# Designing a nanobody against an enterobacterial AMP-binding enzyme

We began with a nanobody of 114 residues that the model could not seat in any reliable way on its target, an AMP-binding enzyme from Enterobacterales, possibly represented by a single domain. All structures and binding outcomes here were computed, not measured.

The target sequence: MQIAKIYSLELENILSTYRGVREVAVIPTPSPVYGEEPVAFIVPDGQHHLTSEEILDWLKVKIARFKLPARIIFTRALPRTHNGKVSKQQLKTRLAESIITLSTEDKK

The starting nanobody: QVQLVESGGGLVQAEGSLRLSCLVSGDVFGDYLMGWYRQAPGKQREFVARILGGVDPLYADSVRGRFTISKDNSKKTLYLQMGSLQPEDTAVYYCRLEFLGAYWGQGTQVTVSS

Co-folded model of the target and the binder:
């Protein structure tokens, strides 16, 4: 099992205990500095206000800094395979397309 | 580059209504978390309302039943319909988008006179 997968499961387990988090999936993404960095997709329970800042501040006292998710993305639902399991491949594809869109910058 | 531009603020009498708009520029207006915050002079910025995916709203207790948050994806615009306004609702209102980090608008002033 790759080191990035181990940290993803650890983050998922910890994040699932935060009040207001209904579901979470953590995927590794490429990082030019660290090789890989985690991104967390969070489904809120709809009863609590959540921000990425509050969750990151809470995590900072619980885990080492290098294990912190580089990004937190809130979504209504996690994509699933026909078997009902969360599809981390679809999350990786969605994120890669979004990063390409955001990284496009033209200065004229 | 993502930018948020609020509009619709102004002066209104108590018990009046106002609708705030937040136009999102860029290609990121979708099923992401958006919301409204407000800051009165000398106070901390406070949560007002948020919506996830255009259909899943959450409100602060102080505005529940009076304010309605909504999105129009075709216009890339987030709305806050404010009714039964009170002087305590006087503040600068900020739009927020949570997508790969937080984006904030510049704010629009709402002043409610008695």
């Amino acid at each position: 099992m790759q080191i990035a997968k181990i940290y993803s499961l650890e983050l998922e387990n910890i994040l699932s205990t935060y009040r207001g988090v209904r579901e979470v999936a953590v995927i590794p993404t490429p990082s030019p500095v660290y090789g890989e960095e985690p991104v967390a997709f969070i489904v809120p329970d709809g009863q609590h206000h959540l921000t990425s800042e509050e969750i990151l501040d809470w995590l900072k006292v619980k885990i080492a800094r290098f294990k912190l998710p580089a990004r937190i993305i809130f979504t209504r639902a996690l994509p699933r395979t026909h078997n009902g399991k969360v599809s981390k491949q679809q999350l990786k594809t969605r994120l890669a397309e979004s990063i390409i869109t955001l990284s496009t910058e033209d200065k004229k | 580059q993502v930018q948020l531009v609020e509009s619709g603020g102004g002066l209104v009498q108590a018990e009046g209504s106002l609708r705030l708009s937040c136009l999102v520029s860029g290609d990121v207006f979708g099923d992401y978390l958006m919301g409204w915050y407000r800051q009165a002079p000398g106070k901390q910025r406070e949560f007002v309302a948020r919506i996830l995916g255009g259909v899943d709203p959450l409100y602060a207790d102080s505005v529940r039943g009076r304010f309605t948050i909504s999105k129009d994806n075709s216009k890339k615009t987030l709305y806050l319909q404010m009714g039964s306004l009170q002087p305590e609702d006087t503040a600068v209102y900020y739009c927020r988008l949570e997508f790969l980090g937080a984006y904030w608008g510049q704010g629009t002033q709402v002043t409610v006179s008695s």

Numbering runs sequentially along each chain, without an antibody numbering scheme. A script chose the substitutions, all in the binder, and each candidate was compared with its parent, the best design up to that point.

## The three binding loops

With Val28→Phe in CDR1, recognition of the target was predicted to deteriorate, though with some doubt. Phenylalanine offers more nonpolar surface than valine, but neither design had a dependable pose, so there were no contacts to explain the difference. We kept the parent.

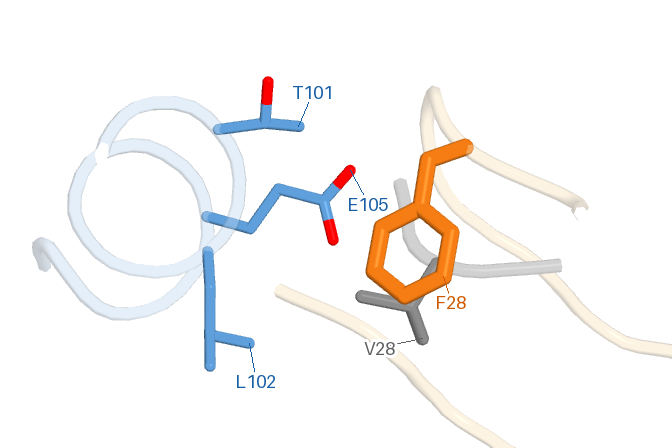
Val28→Phe near target Thr101, Leu102 and Glu105, with the old side chain gray, the new one orange and target residues blue. Each close-up shows one of several predicted models, with close polar atoms joined by dashes; a bond that most other predictions lack is treated as absent in the text.

Judged against the same parent, Phe99→Lys in CDR3 conferred diminished predicted binding. An aromatic ring gave way to a flexible, positively charged chain. Again neither design could be placed reliably, which left the cause open, and the substitution was dropped.

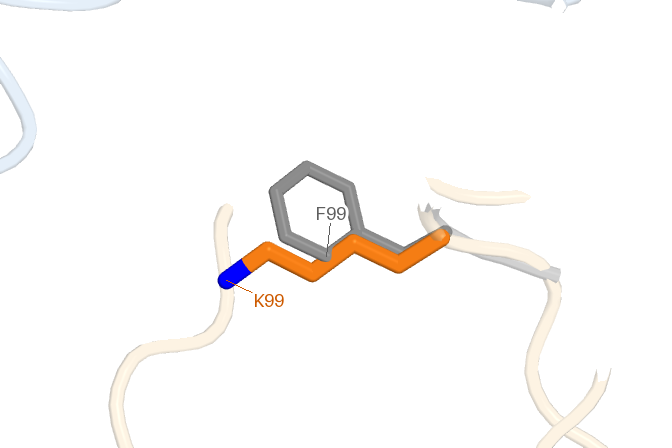
Phe99→Lys, with the old binder laid onto the new pose and no target residue close enough to be drawn.

The candidate pairing Arg50→Thr with Gly53→Asp, both in CDR2, was assessed next, and its predicted binding was far better. A defined pose emerged, in which Thr50 grazed target His49 and Asp53 grazed target Arg76. Such light contacts hardly explain so large a gain. Removing a bulky cation may have let this face approach, or the new acid may have suited the nearby arginine, but the substitutions were never separated. Both were carried into the new parent.

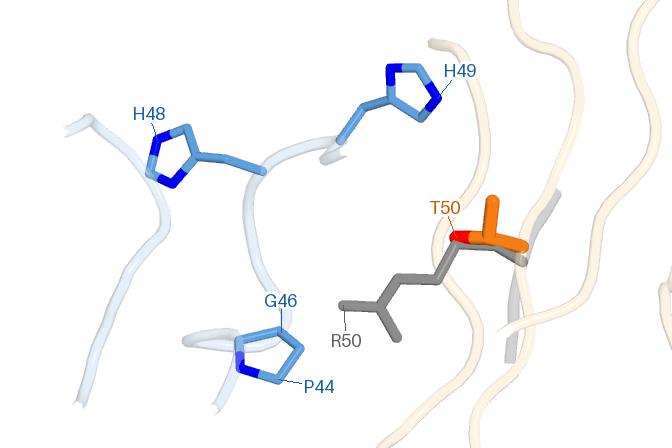
Arg50→Thr with target Pro44, Gly46, His48 and His49.

## Along the target's C-terminal helix

When Phe99→Asp and Ala102→Ser were made together in CDR3, recognition was predicted to deteriorate sharply. In the parent, Phe99 rested against Ser98 of the target's helix, and Ala102 lightly touched target Glu53. Both positions became more polar, and the candidate had no reliable pose. This comparison alone could not divide the blame, and neither change was kept.

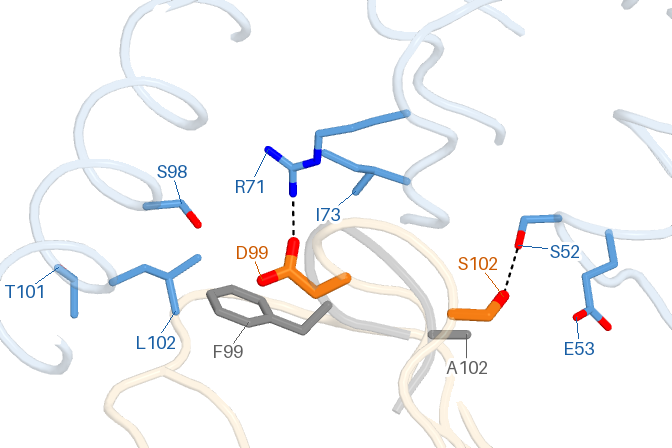
Phe99→Asp and Ala102→Ser with target Ser52, Glu53, Arg71, Ile73, Ser98, Thr101 and Leu102.

Relative to the parent, Leu100→Val in CDR3 weakened predicted binding. Leucine had made a backbone hydrogen bond to target Arg71 and nestled among Arg71, Ile73, Ser98, Ile99 and Leu102, where a strand meets the helix. Valine retained only the packing against Arg71, probably because it was too short to reach across this largely nonpolar patch. Elsewhere, binder Tyr32 gained a hydrogen bond to target Ser98, while binder Asp27 lost its backbone bond to target Glu105. Leucine stayed.

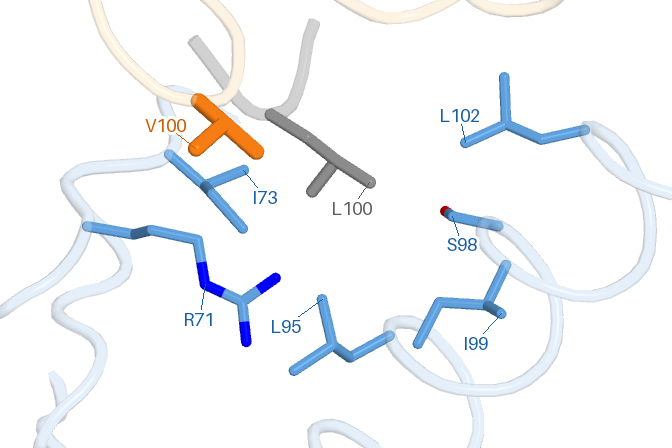
Leu100→Val with target Arg71, Ile73, Leu95, Ser98, Ile99 and Leu102.

The Leu100→Asp candidate was then compared with the parent, and its predicted binding was far worse. This time the pose itself became uncertain. Aspartate branches much as leucine does, but burying a charge among the target's isoleucines and leucine would mean giving up favorable contact with water. Together with valine, this suggested a need for both reach and hydrophobicity. The parent stood.

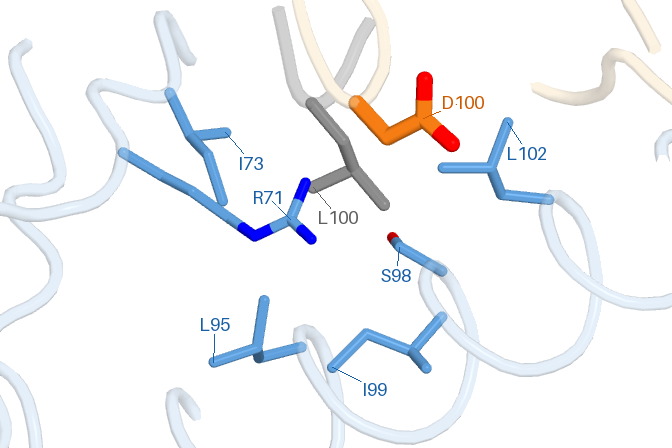
Leu100→Asp laid onto the earlier design's pose, with target Arg71, Ile73, Leu95, Ser98, Ile99 and Leu102.

With Asp27→Asn and Asp31→Leu in CDR1, the model expected recognition to deteriorate greatly. Asp27 had hydrogen-bonded through its backbone to target Glu105, despite their like charges, and Asp31 had formed a salt bridge with target Arg76. Asparagine might have eased the repulsion, but leucine could not maintain the bridge, and no dependable pose remained. The lost bridge was a plausible cause, though the pairing left that unproven. Both changes were discarded.

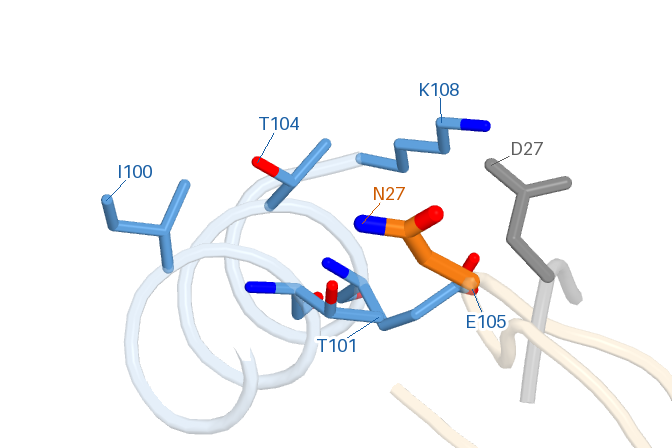
Asp27→Asn laid onto the earlier design's pose, with target Ile100, Thr101, Thr104, Glu105 and Lys108.

Set against the parent, Phe99→Pro conferred greatly diminished predicted binding. The ring that had leaned on target Ser98 was gone, and the model could no longer place the binder. Proline offers less packing surface and also constrains the backbone, which may have disturbed neighboring Leu100. We retained phenylalanine.

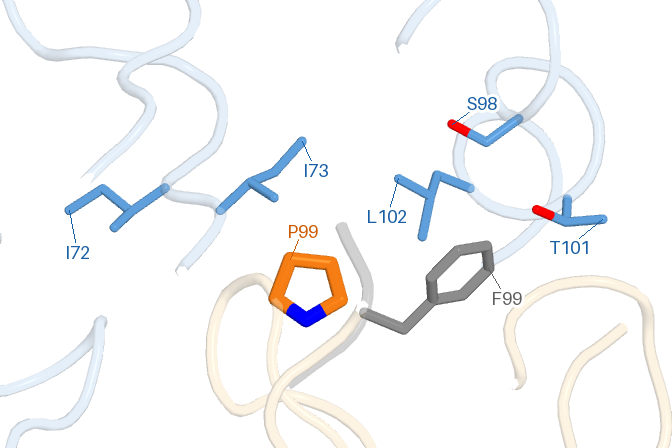
Phe99→Pro with target Ile72, Ile73, Ser98, Thr101 and Leu102.

Phe99→Asp was also evaluated alone, and its predicted binding was judged far worse. As in the earlier pair, the contact with target Ser98 disappeared along with the pose, so Ala102→Ser was not needed for that loss. Lysine, proline and aspartate had now all fared worse here, consistent with a preference for a large nonpolar side chain. The parent was unchanged.

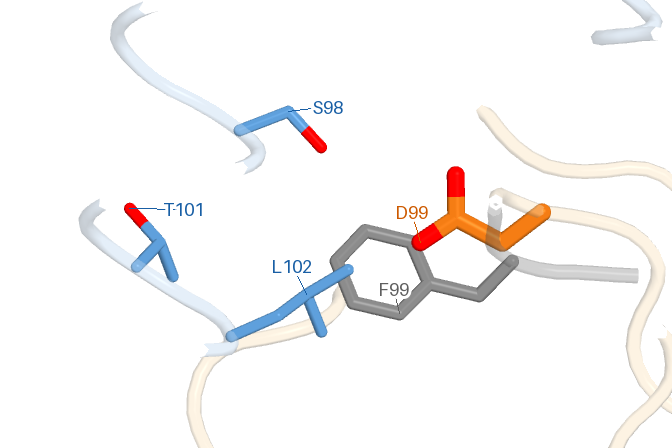
Phe99→Asp with target Ser98, Thr101 and Leu102.

## The base of CDR3 and the start of CDR1

Once Arg96→His was made at the base of CDR3, recognition was predicted to improve. Arginine had packed against target Thr51 and formed a salt bridge with Glu53, and histidine kept only the packing. In CDR1, Phe29 gained contact with target Ser98 and Thr101, and Asp27 traded its backbone bond to target Glu105 for packing. Binder Tyr37 lost a hydrogen bond to target His49, and Leu100 lost contact with target Ile99.

These mixed changes offered no clear explanation, although a compact ring may have fitted beside Thr51 more easily than a long chain. The salt bridge was evidently dispensable, and the His96 candidate became the parent.

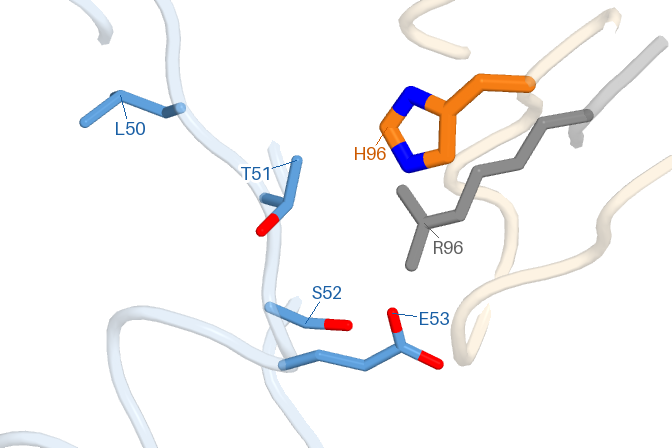
Arg96→His with target Leu50, Thr51, Ser52 and Glu53.

Judged against this new parent, Asp27→Met conferred essentially no change in predicted binding. Methionine removed the like-charge pairing with target Glu105 but only brushed that residue, where aspartate had packed against it. Binder Leu33 and Leu100 gained contacts with target Leu50 and Ile99, respectively. Meanwhile, binder Phe29 lost its contacts with the helix, and Asp31 lost a hydrogen bond to target Thr75. Gains and losses may have canceled, and Asp27 stayed.

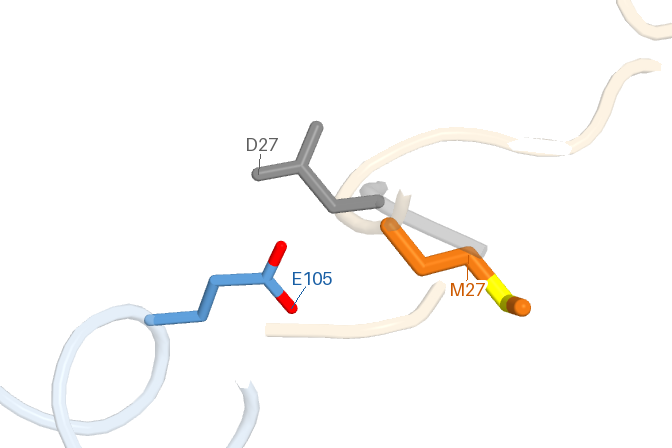
Asp27→Met with target Glu105.

The Glu98→Gln candidate, altered in CDR3, was compared with the parent, and its predicted binding was far worse. Glutamate had packed against target Thr51, Ser52 and Phe74, hydrogen-bonding to both the backbone and side chain of Ser52. Glutamine is almost the same size, yet no reliable pose survived. Ser52 lies at the start of a helix, where exposed backbone NH groups often welcome a negative charge, so the carboxylate itself probably mattered. We kept it.

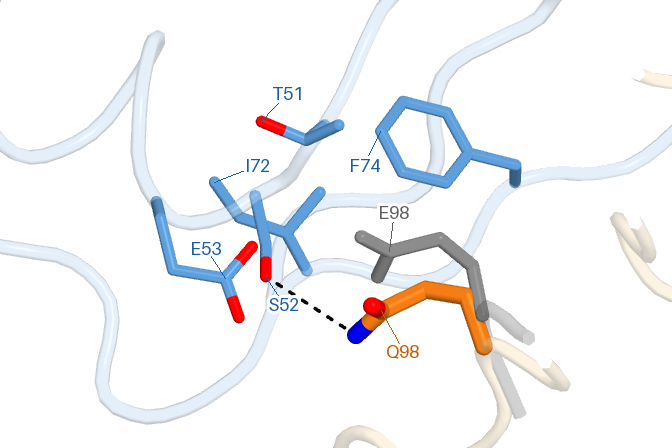
Glu98→Gln with target Thr51, Ser52, Glu53, Ile72 and Phe74.

With Gly26→Met in CDR1, recognition was predicted to improve greatly. Glycine had made no steady contact, whereas methionine lay against target Glu105. Three other binder residues also formed new contacts with that glutamate: Gln1 through a backbone-to-backbone hydrogen bond, Val2 through packing, and Asp27 through a restored backbone bond in place of its packing. Binder Phe29 lost contact with target Ser98 and Thr101. The added side chain seemed to help gather the nanobody's N-terminus and CDR1 around the end of the helix, and this candidate became the parent.

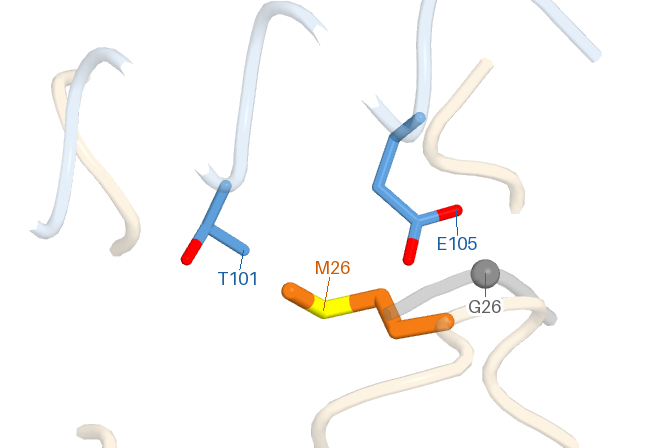
Gly26→Met with target Thr101 and Glu105.

## Where CDR1 and CDR3 face the strands and helices

Measured against that parent in the model, Asp31→Arg conferred greatly diminished predicted binding. Asp31 now only grazed target Arg76, yet replacing it left no dependable pose. A long cation near another arginine could bring repulsion or crowding. Both candidates that removed this acid had fared poorly, suggesting that it mattered more than its light contact implied. It was retained.

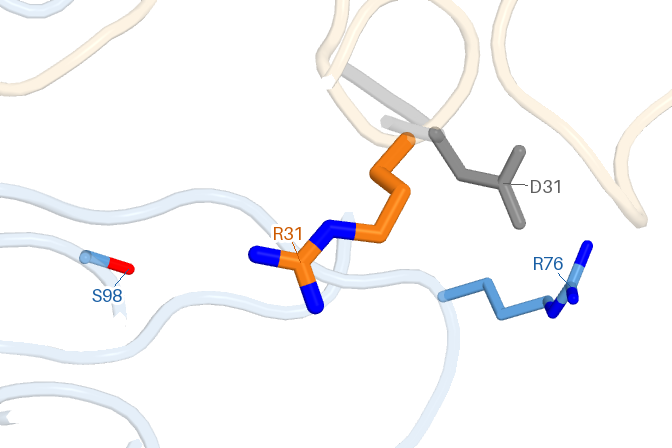
Asp31→Arg laid onto the earlier design's pose, with target Arg76 and Ser98.

The Phe99→His candidate was assessed against the parent, and its predicted binding was far worse. Phenylalanine by now covered target Ser98, Thr101 and Leu102, and histidine kept Ser98 and Leu102 but lost Thr101. Binder Val28 picked up that threonine, while Val2 lost target Glu105. The contact changes were modest for such a drop, but a smaller, more polar ring plausibly suited this helix face less well. Phe99 remained.

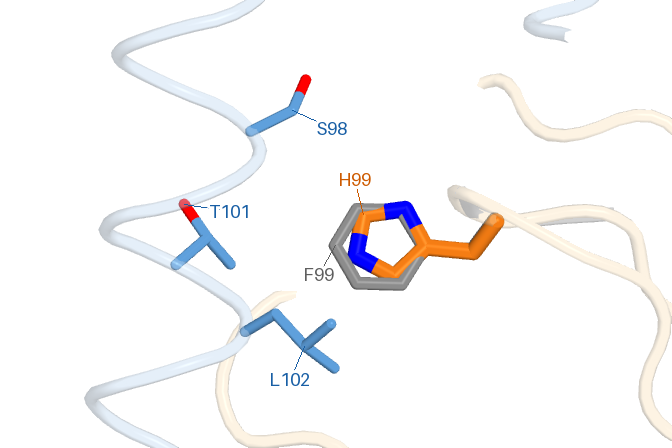
Phe99→His with target Ser98, Thr101 and Leu102.

When Tyr32→Asn in CDR1 accompanied Glu98→Gln, recognition was predicted to deteriorate sharply. Tyr32 had no steady contact in the parent, whereas Glu98 held its hydrogen bonds to target Ser52, and the candidate could not be placed reliably. Glutamine alone had done the same to an earlier parent, so we learned little about position 32. Neither change was kept.

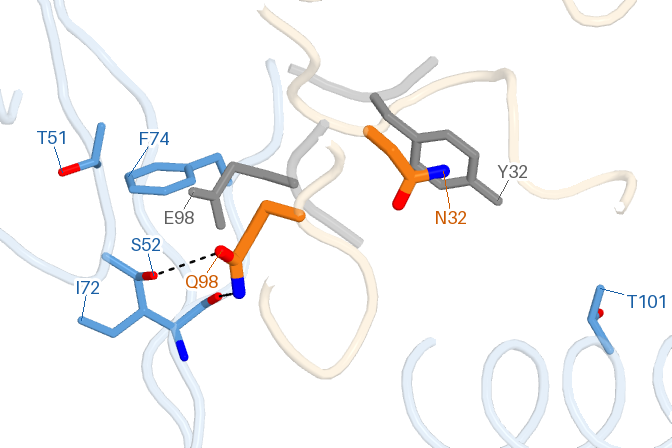
Glu98→Gln and Tyr32→Asn with target Thr51, Ser52, Ile72, Phe74 and Thr101.

Compared with the parent, Glu98→Thr with Gly101→Ser greatly reduced predicted binding. Threonine lacked the reach and charge with which glutamate had engaged target Ser52. Serine added bulk where CDR3's glycine had skimmed target Ser52 and Ile72. Either could have contributed to the loss of a defined pose, and both were set aside.

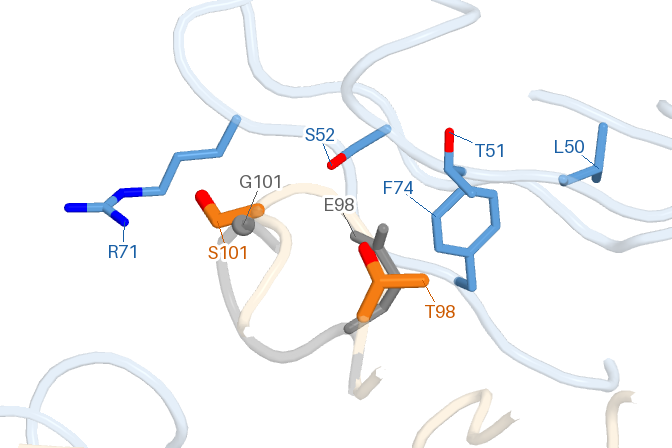
Glu98→Thr and Gly101→Ser laid onto the earlier design's pose, with target Leu50, Thr51, Ser52, Arg71 and Phe74.

The His96→Ser candidate was evaluated against the parent, and its predicted binding was judged far worse. Histidine had rested on target Thr51, while serine made no steady contact. Binder Glu98 also lost Thr51, Arg45 lost its salt bridge to target Glu53, and Val2 lost target Glu105. New contacts from binder Met26 to target Thr101 and from Tyr32 to target Ser98 did not compensate. Arginine, histidine and serine together suggested that this position needed enough bulk to reach Thr51, preferably in compact form. Histidine stayed.

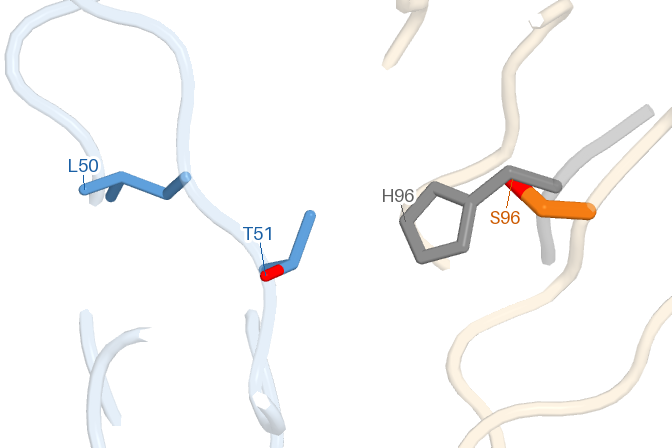
His96→Ser with target Leu50 and Thr51.

## The whole interface

The best design carried Gly26→Met, Arg50→Thr, Gly53→Asp and Arg96→His. It had a confidently modelled interface, and its predicted binding was far better than that of the starting nanobody.

Its sequence: QVQLVESGGGLVQAEGSLRLSCLVSMDVFGDYLMGWYRQAPGKQREFVATILDGVDPLYADSVRGRFTISKDNSKKTLYLQMGSLQPEDTAVYYCHLEFLGAYWGQGTQVTVSS

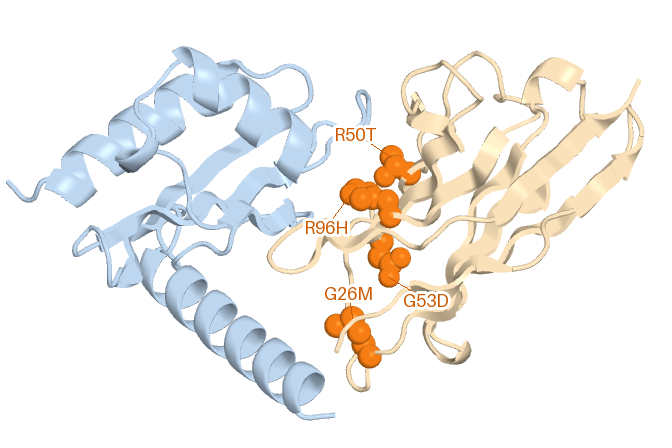
The final complex, with the target pale blue, the binder pale orange and side chains that differ from the start shown as orange spheres.

So what did this target want? The predictions favored a CDR3 with a carboxylate at position 98 for target Ser52, phenylalanine at 99 against the C-terminal helix, and leucine at 100 reaching between that helix and target Ile73. They preferred histidine at 96 beside target Thr51, and methionine at 26, which joined the binder's N-terminus around target Glu105. They also favored aspartate at 31 near target Arg76, while position 27 tolerated methionine in the one parent where it was tried. Thr50 and Asp53 were supported only as a pair.

Other binder residues completed the modelled interface, although none was varied. Tyr37, Phe47 and Leu58 gathered around target His49, Leu33 covered target Leu50 and Phe74, and Leu52 met target Pro44 and Arg76. Arg45 and Trp104 made polar contacts with target Glu53.

The predictions argued against neutralizing Glu98, putting polar residues or proline at 99, shortening or charging Leu100, shrinking position 96 to serine, and placing a positive charge at 31. Even substitutions that looked conservative, such as glutamate to glutamine or leucine to valine, were predicted to cost binding where the charge or reach of a side chain appeared to match the target closely.